Interviewer: The target is a bacterial IPT/TIG domain-containing protein, possibly just one domain of it.

Target sequence: MQRYFGLILALLILGGCGSTADPLSSPPSVAIQSSPVIKRVSPTSGSTGETITIFGFGFSSEAAVNVITVGGTATTAQTYALVDPPTNGEVESLTFNVPSGASTGASGIFVTVFELTSNADIQFTVNP

Starting minibinder, 64 residues: SDELDEFIVEEAEYYEDEIVENMTLKDYAFFKPLKEYFIKNKPEEAAVFQRISTKYGEKIEKQQ

In silico complex, binder last:
């Protein structure tokens, strides 16, 4: 197992070489939040109140920060977890309950984190 | 401290691709609070951590 990690890598390298910033090490702008990515939803359909899981990456580890829009209605995630082992871009998962205002039928599901909105090509069907 | 935070940013910028290449899920779990700290408290220096997060997700996409 490779033991590289941001803080751990920095500590190991500090002991072994001079820490010299190259000209590109400084961020040139204000913080940029990467857009979330949804890879899969499971199950692919559900009625109001059912618990649904989305898989992907770029989510927040604070569940309630993740706003999921399904059937035209927004709701917040109930739980956040890592996917172990990760596969096919499925690194993180969020759960949510299908909100009562969601329109029945198939539509693109998407997640918004800090004003950045995910892809919407993953379909979810709200059942009557 | 600010000095430690600056060092962390500099190391992440310099080793960005090596970090992503060697990152495991356990490393990612430790990395997430660090990224979120910079987004909240030092957003002008957070871009590298966002790039690392995205590149890790993309690496997992390619591994299948």
């Amino acid at each position: 197992m490779q033991r590289y990690f941001g803080l751990i890598l920095a500590l190991l390298i500090l002991g072994g070489c001079g820490s010299t910033a190259d000209p590109l090490s400084s961020p040139p702008s204000v913080a940029i939040q990467s857009s979330p990515v949804i890879k899969r939803v499971s199950p692919t359909s559900g009625s109001t109140g059912e618990t649904i899981t989305i898989f992907g990456f770029g989510f927040s580890s604070e569940a309630a920060v993740n706003v999921i829009t399904v059937g035209g209605t927004a709701t917040t995630a109930q739980t956040y977890a890592l996917v172990d082992p990760p596969t096919n871009g499925e690194v993180e998962s969020l759960t949510f309950n299908v909100p009562s205002g969601a329109s029945t039928g198939a539509s693109g599901i998407f997640v918004t984190v800090f004003e950045l909105t995910s892809n919407a090509d993953i379909q979810f069907t709200v059942n009557p | 401290s600010d000095e430690l935070d600056e060092f962390i940013v500099e190391e992440a910028e310099y080793y960005e691709d090596e970090i992503v290449e060697n990152m495991t899920l356990k490393d990612y779990a430790f990395f997430k609070p660090l990224k979120e700290y910079f987004i909240k408290n030092k957003p002008e220096e957070a871009a590298v951590f966002q790039r690392i997060s995205t590149k890790y997700g993309e690496k997992i996409e390619k591994q299948q």

What is the site like?

Designer: Mostly loops and nearby strands, met chiefly by the binder's second and third helices. It includes nonpolar target residues Leu82, Pro86 and Val91, alongside charged Lys39 and Glu92. All structures and binding effects here are computed, not measured. Residues are the binder's unless assigned to the target.

Interviewer: In helix 1, Phe7 grazes target Ala10 and Glu10 has no stable contact. Does the Phe7→Tyr/Glu10→Asp mutant lose affinity?

Designer: No, predicted affinity is preserved. The binder shifts, but neither new residue engages the target. The starting sequence remains our working design.

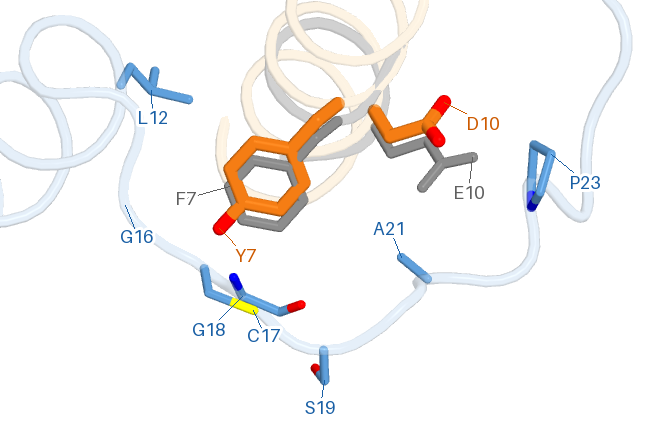
Phe7→Tyr/Glu10→Asp with target Leu12, Cys17 and Pro23; old side chains are gray, new ones orange and target residues blue. Only one of the repeated predictions is pictured each time, with dashes for its possible hydrogen bonds; the discussion ignores those that don't recur across predictions.

Interviewer: Lys35, in helix 2, has no lasting contact. What's Lys35→Arg likely to do to binding?

Designer: Likely enhance it, so it joins the working design. Arginine brushes target Gly58 and Phe59, while Tyr28 gains a hydrogen bond to the target's Gly58 backbone. The benefit may lie in the shifted pose more than in arginine's own contacts.

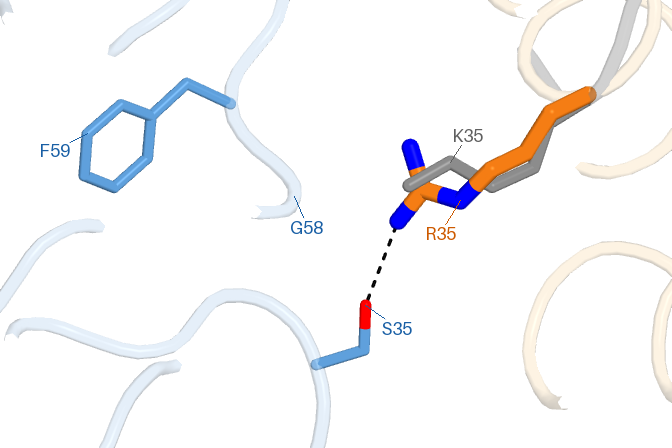
Lys35→Arg with target Ser35, Gly58 and Phe59.

Interviewer: Neither Phe7 nor Glu11 now holds the target. Classify Phe7→Leu/Glu11→Trp as affinity-enhancing, affinity-reducing or neutral.

Designer: Neutral, by prediction, so it isn't adopted. Tryptophan lies against target Leu7, Leu11 and Leu14, but this extra nonpolar contact brings no evident gain.

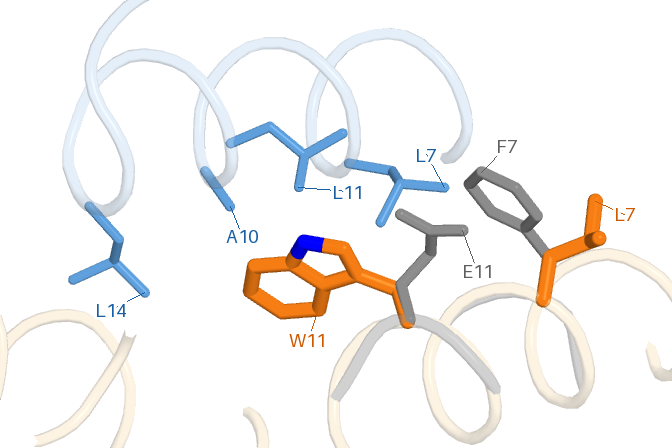
Phe7→Leu/Glu11→Trp with target Leu7, Leu11 and Leu14.

Interviewer: In helix 2, Lys32 salt-bridges target Glu92 and Glu36 hydrogen-bonds target Ser60. In helix 3, Ile60 rests on the target's Pro86 to Val91 loop. Is Lys32→Arg/Glu36→Asn/Ile60→Leu tighter or looser than the working design?

Designer: Far looser, as modelled. No reliable bound arrangement emerges, so there are no new contacts to interpret, and no single mutation can be blamed.

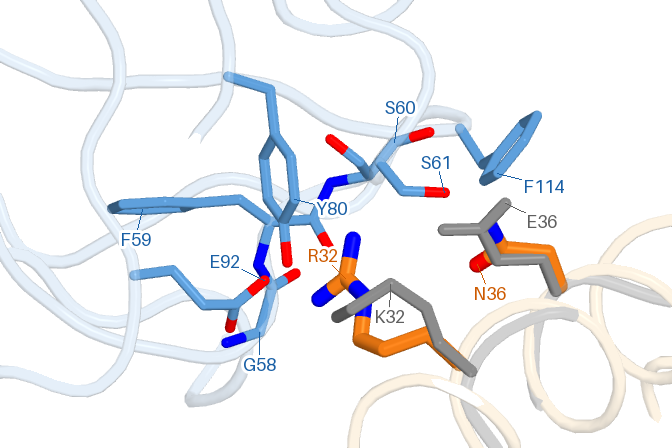
Lys32→Arg/Glu36→Asn with target Ser60, Glu92 and Phe114.

Interviewer: Asn22, in helix 1, skims target Arg3, and Asn41, in helix 2, has no steady partner. Your call on Asn22→Gln/Asn41→Pro: keep, cut or indifferent?

Designer: Cut; predicted binding worsens greatly. Neither new residue holds the target, so contacts don't explain it. Proline lacks a backbone amide hydrogen and may disrupt helix 2.

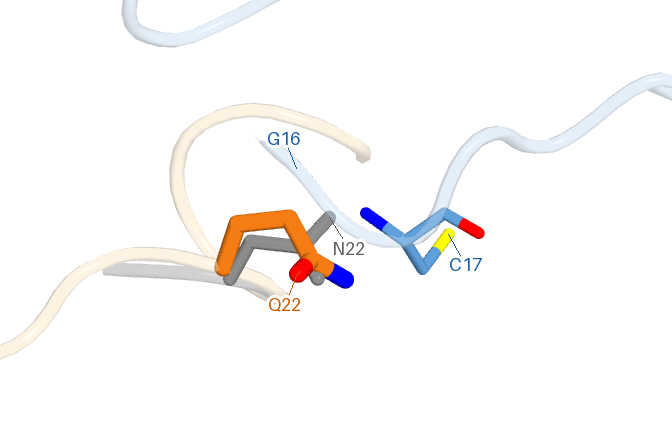
Asn22→Gln with target Gly16 and Cys17.

Interviewer: Leu4, in helix 1, is unengaged, Arg35 brushes target Gly58 and Phe59, and Glu61, in helix 3, salt-bridges target Lys39. Does Leu4→Met/Arg35→Gln/Glu61→Ile give better affinity than the working design?

Designer: No, about equal computed affinity, so nothing carries forward. Met4 and Gln35 find no stable partners. Ile61 still leans on target Lys39, suggesting the salt bridge is dispensable here.

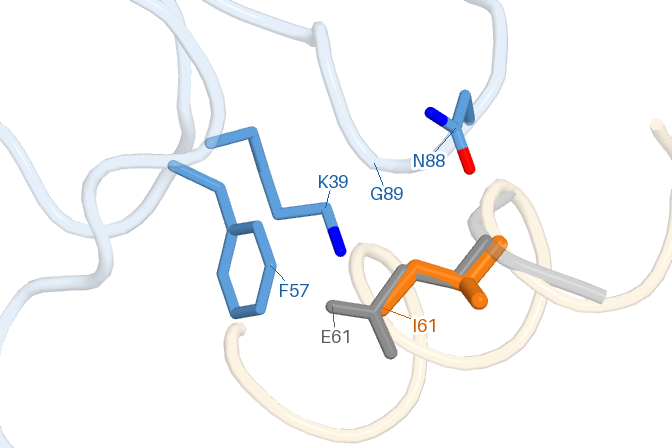
Glu61→Ile with target Lys39, Asn88 and Gly89.

Interviewer: Lys32 pairs with target Glu92, Gln50 in helix 3 grazes target Leu116, and Ile60 covers target Pro86 and Val91. Does Lys32→Phe/Gln50→Tyr/Ile60→Ser lose affinity?

Designer: Yes, a large loss is predicted. Both aromatic rings find packing partners, and Ser60 hydrogen-bonds the target loop's backbone, but isoleucine's packing is gone. That lost nonpolar cover is a plausible cause, though it isn't isolated.

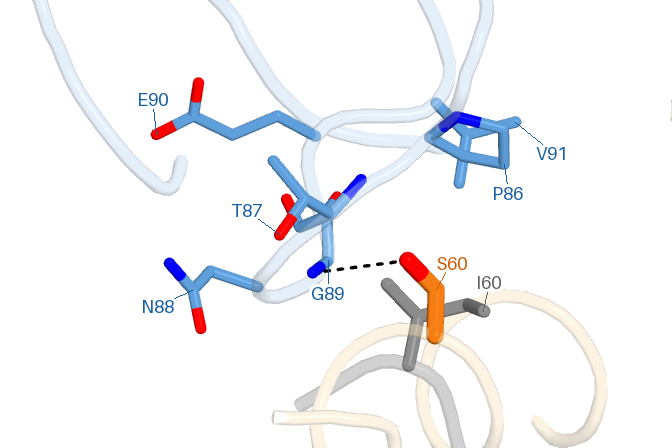
Ile60→Ser with the target loop from Pro86 to Val91.

Interviewer: Glu11 has no steady contact, while Glu36 meets target Ser60 and Phe114. What's Glu11→Val/Glu36→Lys likely to do to binding?

Designer: Likely diminish it sharply. Val11 stays unengaged. Lys36 forms a salt bridge with target Glu62, which apparently can't make up for losing both earlier partners.

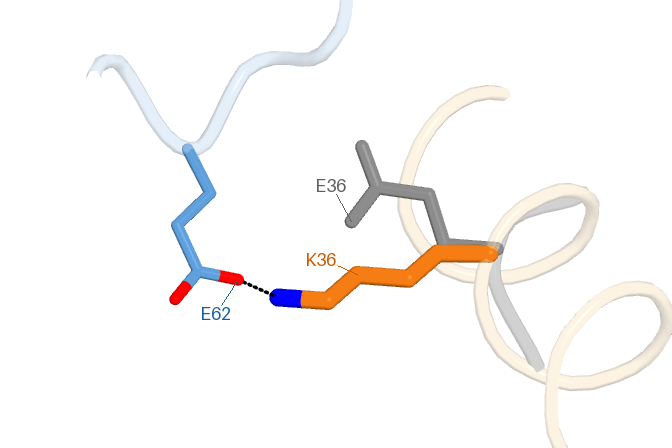
Glu36→Lys with target Glu62.

Interviewer: Leu25, in helix 2, sits against target Leu82, Asp84 and Pro86. How would you classify Leu25→Met?

Designer: Strongly affinity-reducing in the prediction, with no dependable binding pose. Both residues are nonpolar, so this patch probably needs leucine's branched shape over a longer, more flexible chain.

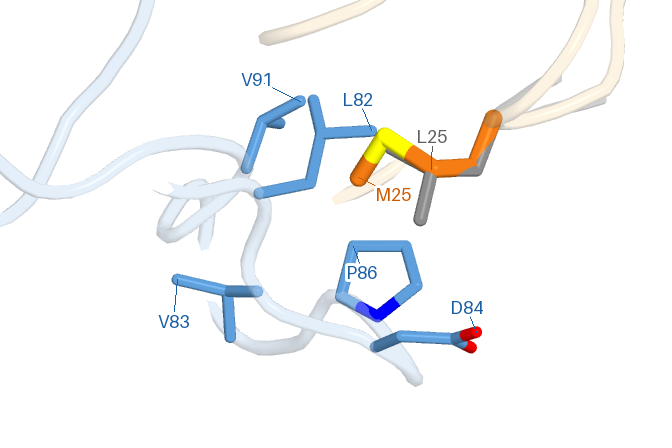
Leu25→Met with target Leu82, Asp84 and Pro86.

Interviewer: Glu11 is still free, Glu36 holds target Ser60 and Phe114, and Ser53, in helix 3, skims target Phe57. Is Glu11→Thr/Glu36→Asp/Ser53→Met a tighter or looser binder?

Designer: Tighter, as modelled, and it becomes the working design. Asp36 retains both partners, Met53 only skims target Phe57, and Thr11 has no steady contact. The shorter acid may suit the target loop better, but the credit can't be divided.

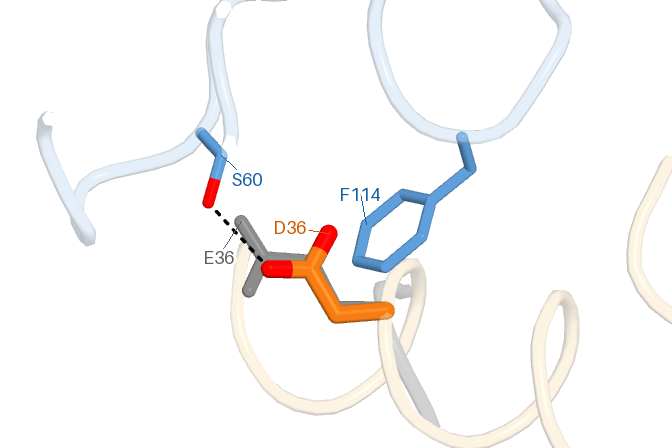
Glu36→Asp with target Ser60 and Phe114.

Interviewer: Phe31, in helix 2, lacks a stable partner, and Arg35 now hydrogen-bonds the target backbone at Gly58 and Phe59. Phe31→Leu/Arg35→Ile: keep, cut or indifferent?

Designer: Indifferent; predicted binding is flat, and the working design stands. Neither replacement engages the target, but new hydrogen bonds from Asp36 to target Ser61 may compensate.

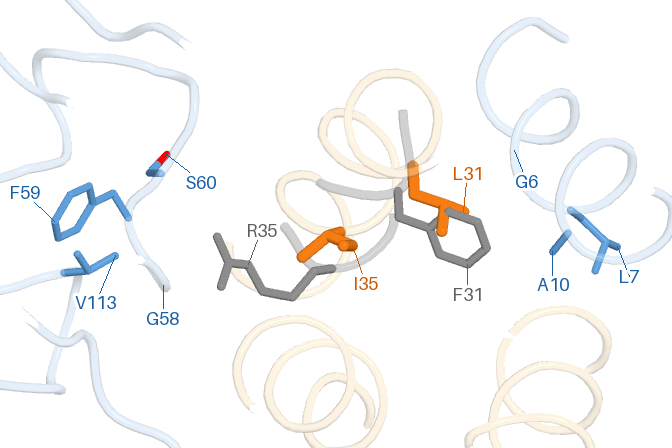
Phe31→Leu/Arg35→Ile with target Leu7, Gly58 and Phe59.

Interviewer: Thr54, in helix 3, lightly touches target Ser35 and Phe57. Does Thr54→Gly give better affinity?

Designer: No, about equal affinity is expected, so threonine stays. Glycine grazes target Ser34 and Phe57, and the side chain seems to contribute little here.

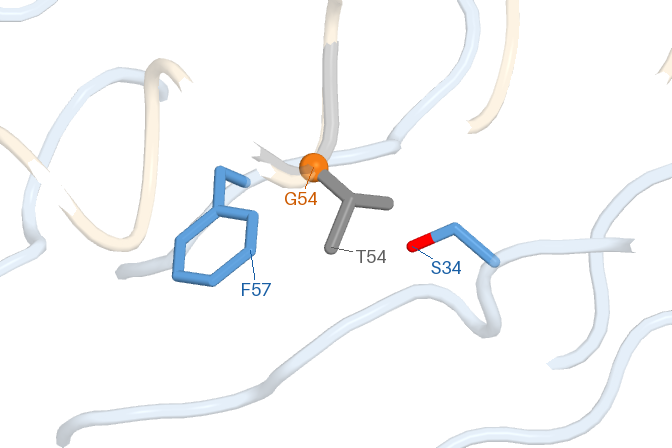
Thr54→Gly with target Ser34 and Phe57.

Interviewer: Phe31 remains unengaged, and Ile39, further along helix 2, rests on target Phe114. Does Phe31→Ile/Ile39→Ala lose affinity?

Designer: No, it gains predicted affinity, and both mutations carry forward. Ile31 brushes target Leu9 and Leu12. Arg35 joins Ala39 against target Phe114, and Lys40 salt-bridges target Glu62. Alanine may make room for its neighbours, though its effect isn't separated.

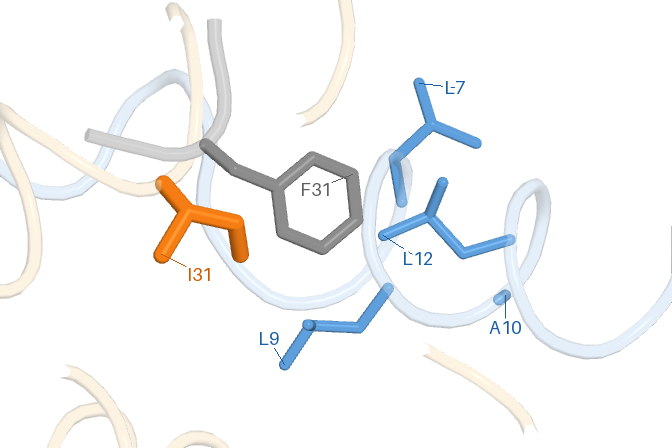
Phe31→Ile with target Leu9 and Leu12.

Interviewer: Leu4 now touches target Gln2, and Thr11 meets target Leu9 and Ile13. What's Leu4→Ile/Thr11→Leu likely to do to binding?

Designer: Likely nothing, so neither is adopted. Ile4 loses its contact and Leu11 only grazes the target's Leu11, suggesting these helix 1 contacts count for little.

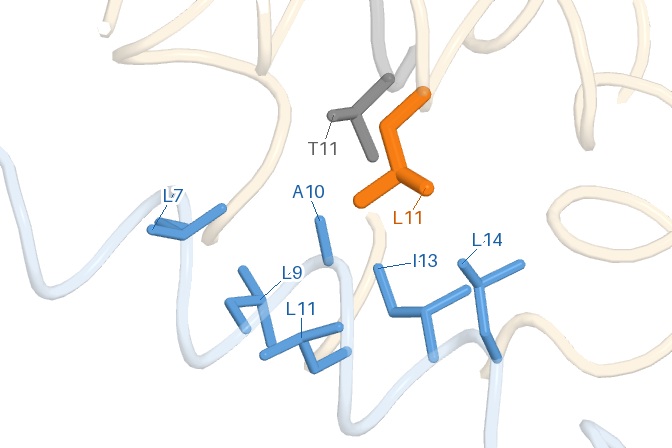
Thr11→Leu with target Leu9, Leu11 and Ile13.

Interviewer: Asn22 lies against target Gly16, while Leu34, in helix 2, has no lasting contact. Classify Asn22→Gln/Leu34→Phe.

Designer: Predicted neutral, and not retained, although Gln22 hydrogen-bonds the target's Leu14 backbone and Phe34 reaches target Leu7. Tolerance of glutamine here points to proline as the likelier problem in Asn22→Gln/Asn41→Pro.

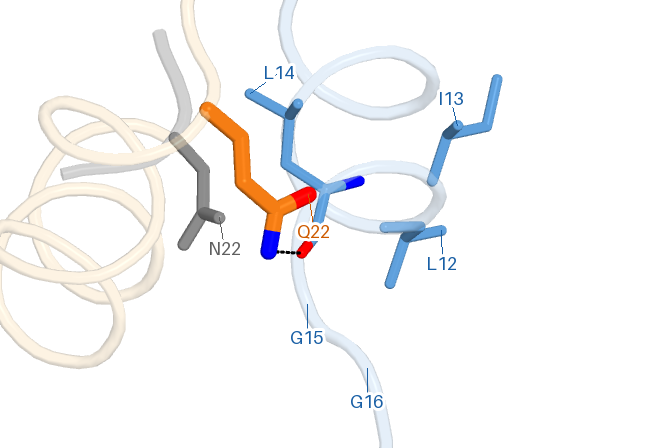
Asn22→Gln with target Leu14 and Gly16.

Interviewer: Thr11 contacts target Leu9 and Ile13, and nearby Tyr14 brushes target Pro23. Is Thr11→Phe/Tyr14→Leu tighter or looser?

Designer: Neither; computed affinity roughly matches the working design, which stays. Both positions lose contact, again suggesting that helix 1 is peripheral.

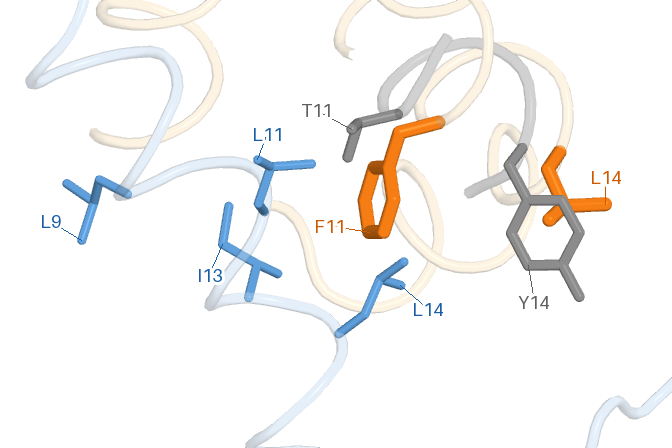
Thr11→Phe/Tyr14→Leu with target Leu9 and Ile13.

Interviewer: Lys32 salt-bridges target Glu92 and hydrogen-bonds the target's Phe59 backbone. Gln50 rests on target Ser34 and Leu116. Your call on Lys32→Ala/Gln50→Glu?

Designer: Keep; predicted binding improves. Ala32 gives up both bonds and merely skims target Ser61 and Tyr80, while Glu50 stays on target Leu116. Asp36 gains hydrogen bonds to target Ser61. Removing lysine may let Asp36 settle against that loop, though Glu50 could also contribute.

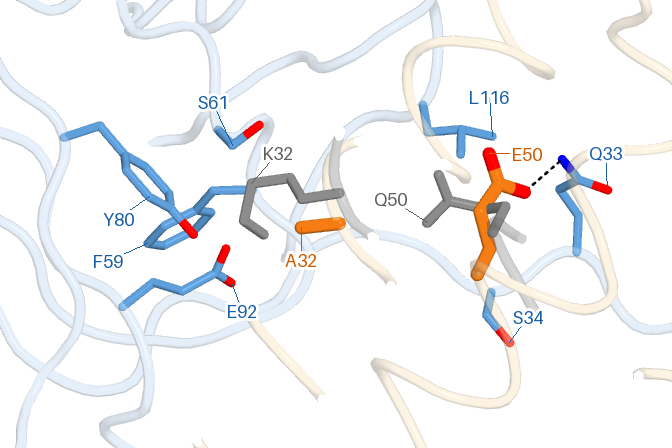
Lys32→Ala/Gln50→Glu with target Ser61, Tyr80, Glu92 and Leu116.

Interviewer: Which design comes out best overall?

Designer: That one, predicted to bind far better than the start. It carries Glu11→Thr/Phe31→Ile/Lys32→Ala/Lys35→Arg/Glu36→Asp/Ile39→Ala/Gln50→Glu/Ser53→Met.

Final sequence: SDELDEFIVETAEYYEDEIVENMTLKDYAFIAPLRDYFAKNKPEEAAVFERIMTKYGEKIEKQQ

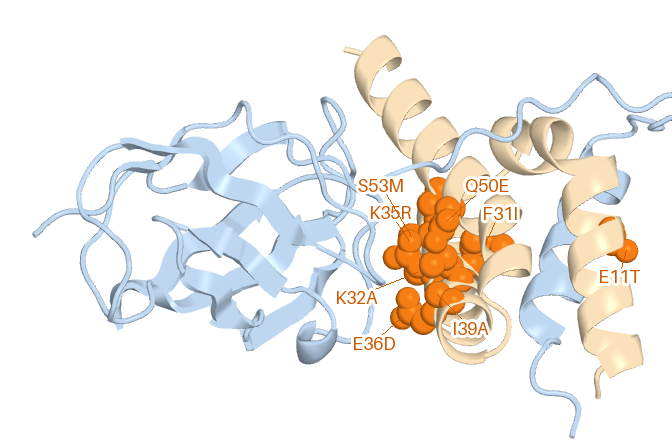
The final complex, with the target pale blue, the binder pale orange and side chains that differ from the start as orange spheres.

Interviewer: So what does this target want from a binder?

Designer: The predictions favor well-fitted nonpolar side chains around target Leu82, Pro86 and Val91: leucine at binder position 25 and probably isoleucine at 60. Tyr28 and Tyr56 also cover target Val91, with Tyr28 hydrogen-bonding target Glu92, though neither tyrosine is varied.

At target Ser60, Ser61 and Phe114, they favor a short acid at binder position 36, flanked by small residues at 32 and 39, although each arrives with other mutations. Lys40 pairs with target Glu62. Arginine is favored over lysine at 35, yet its hydrogen bonds look replaceable, as does Glu61's salt bridge.

They argue against methionine at 25 and, less certainly, lysine at 36, serine at 60 and proline at 41. Extra nonpolar bulk on helix 1 brings no predicted benefit.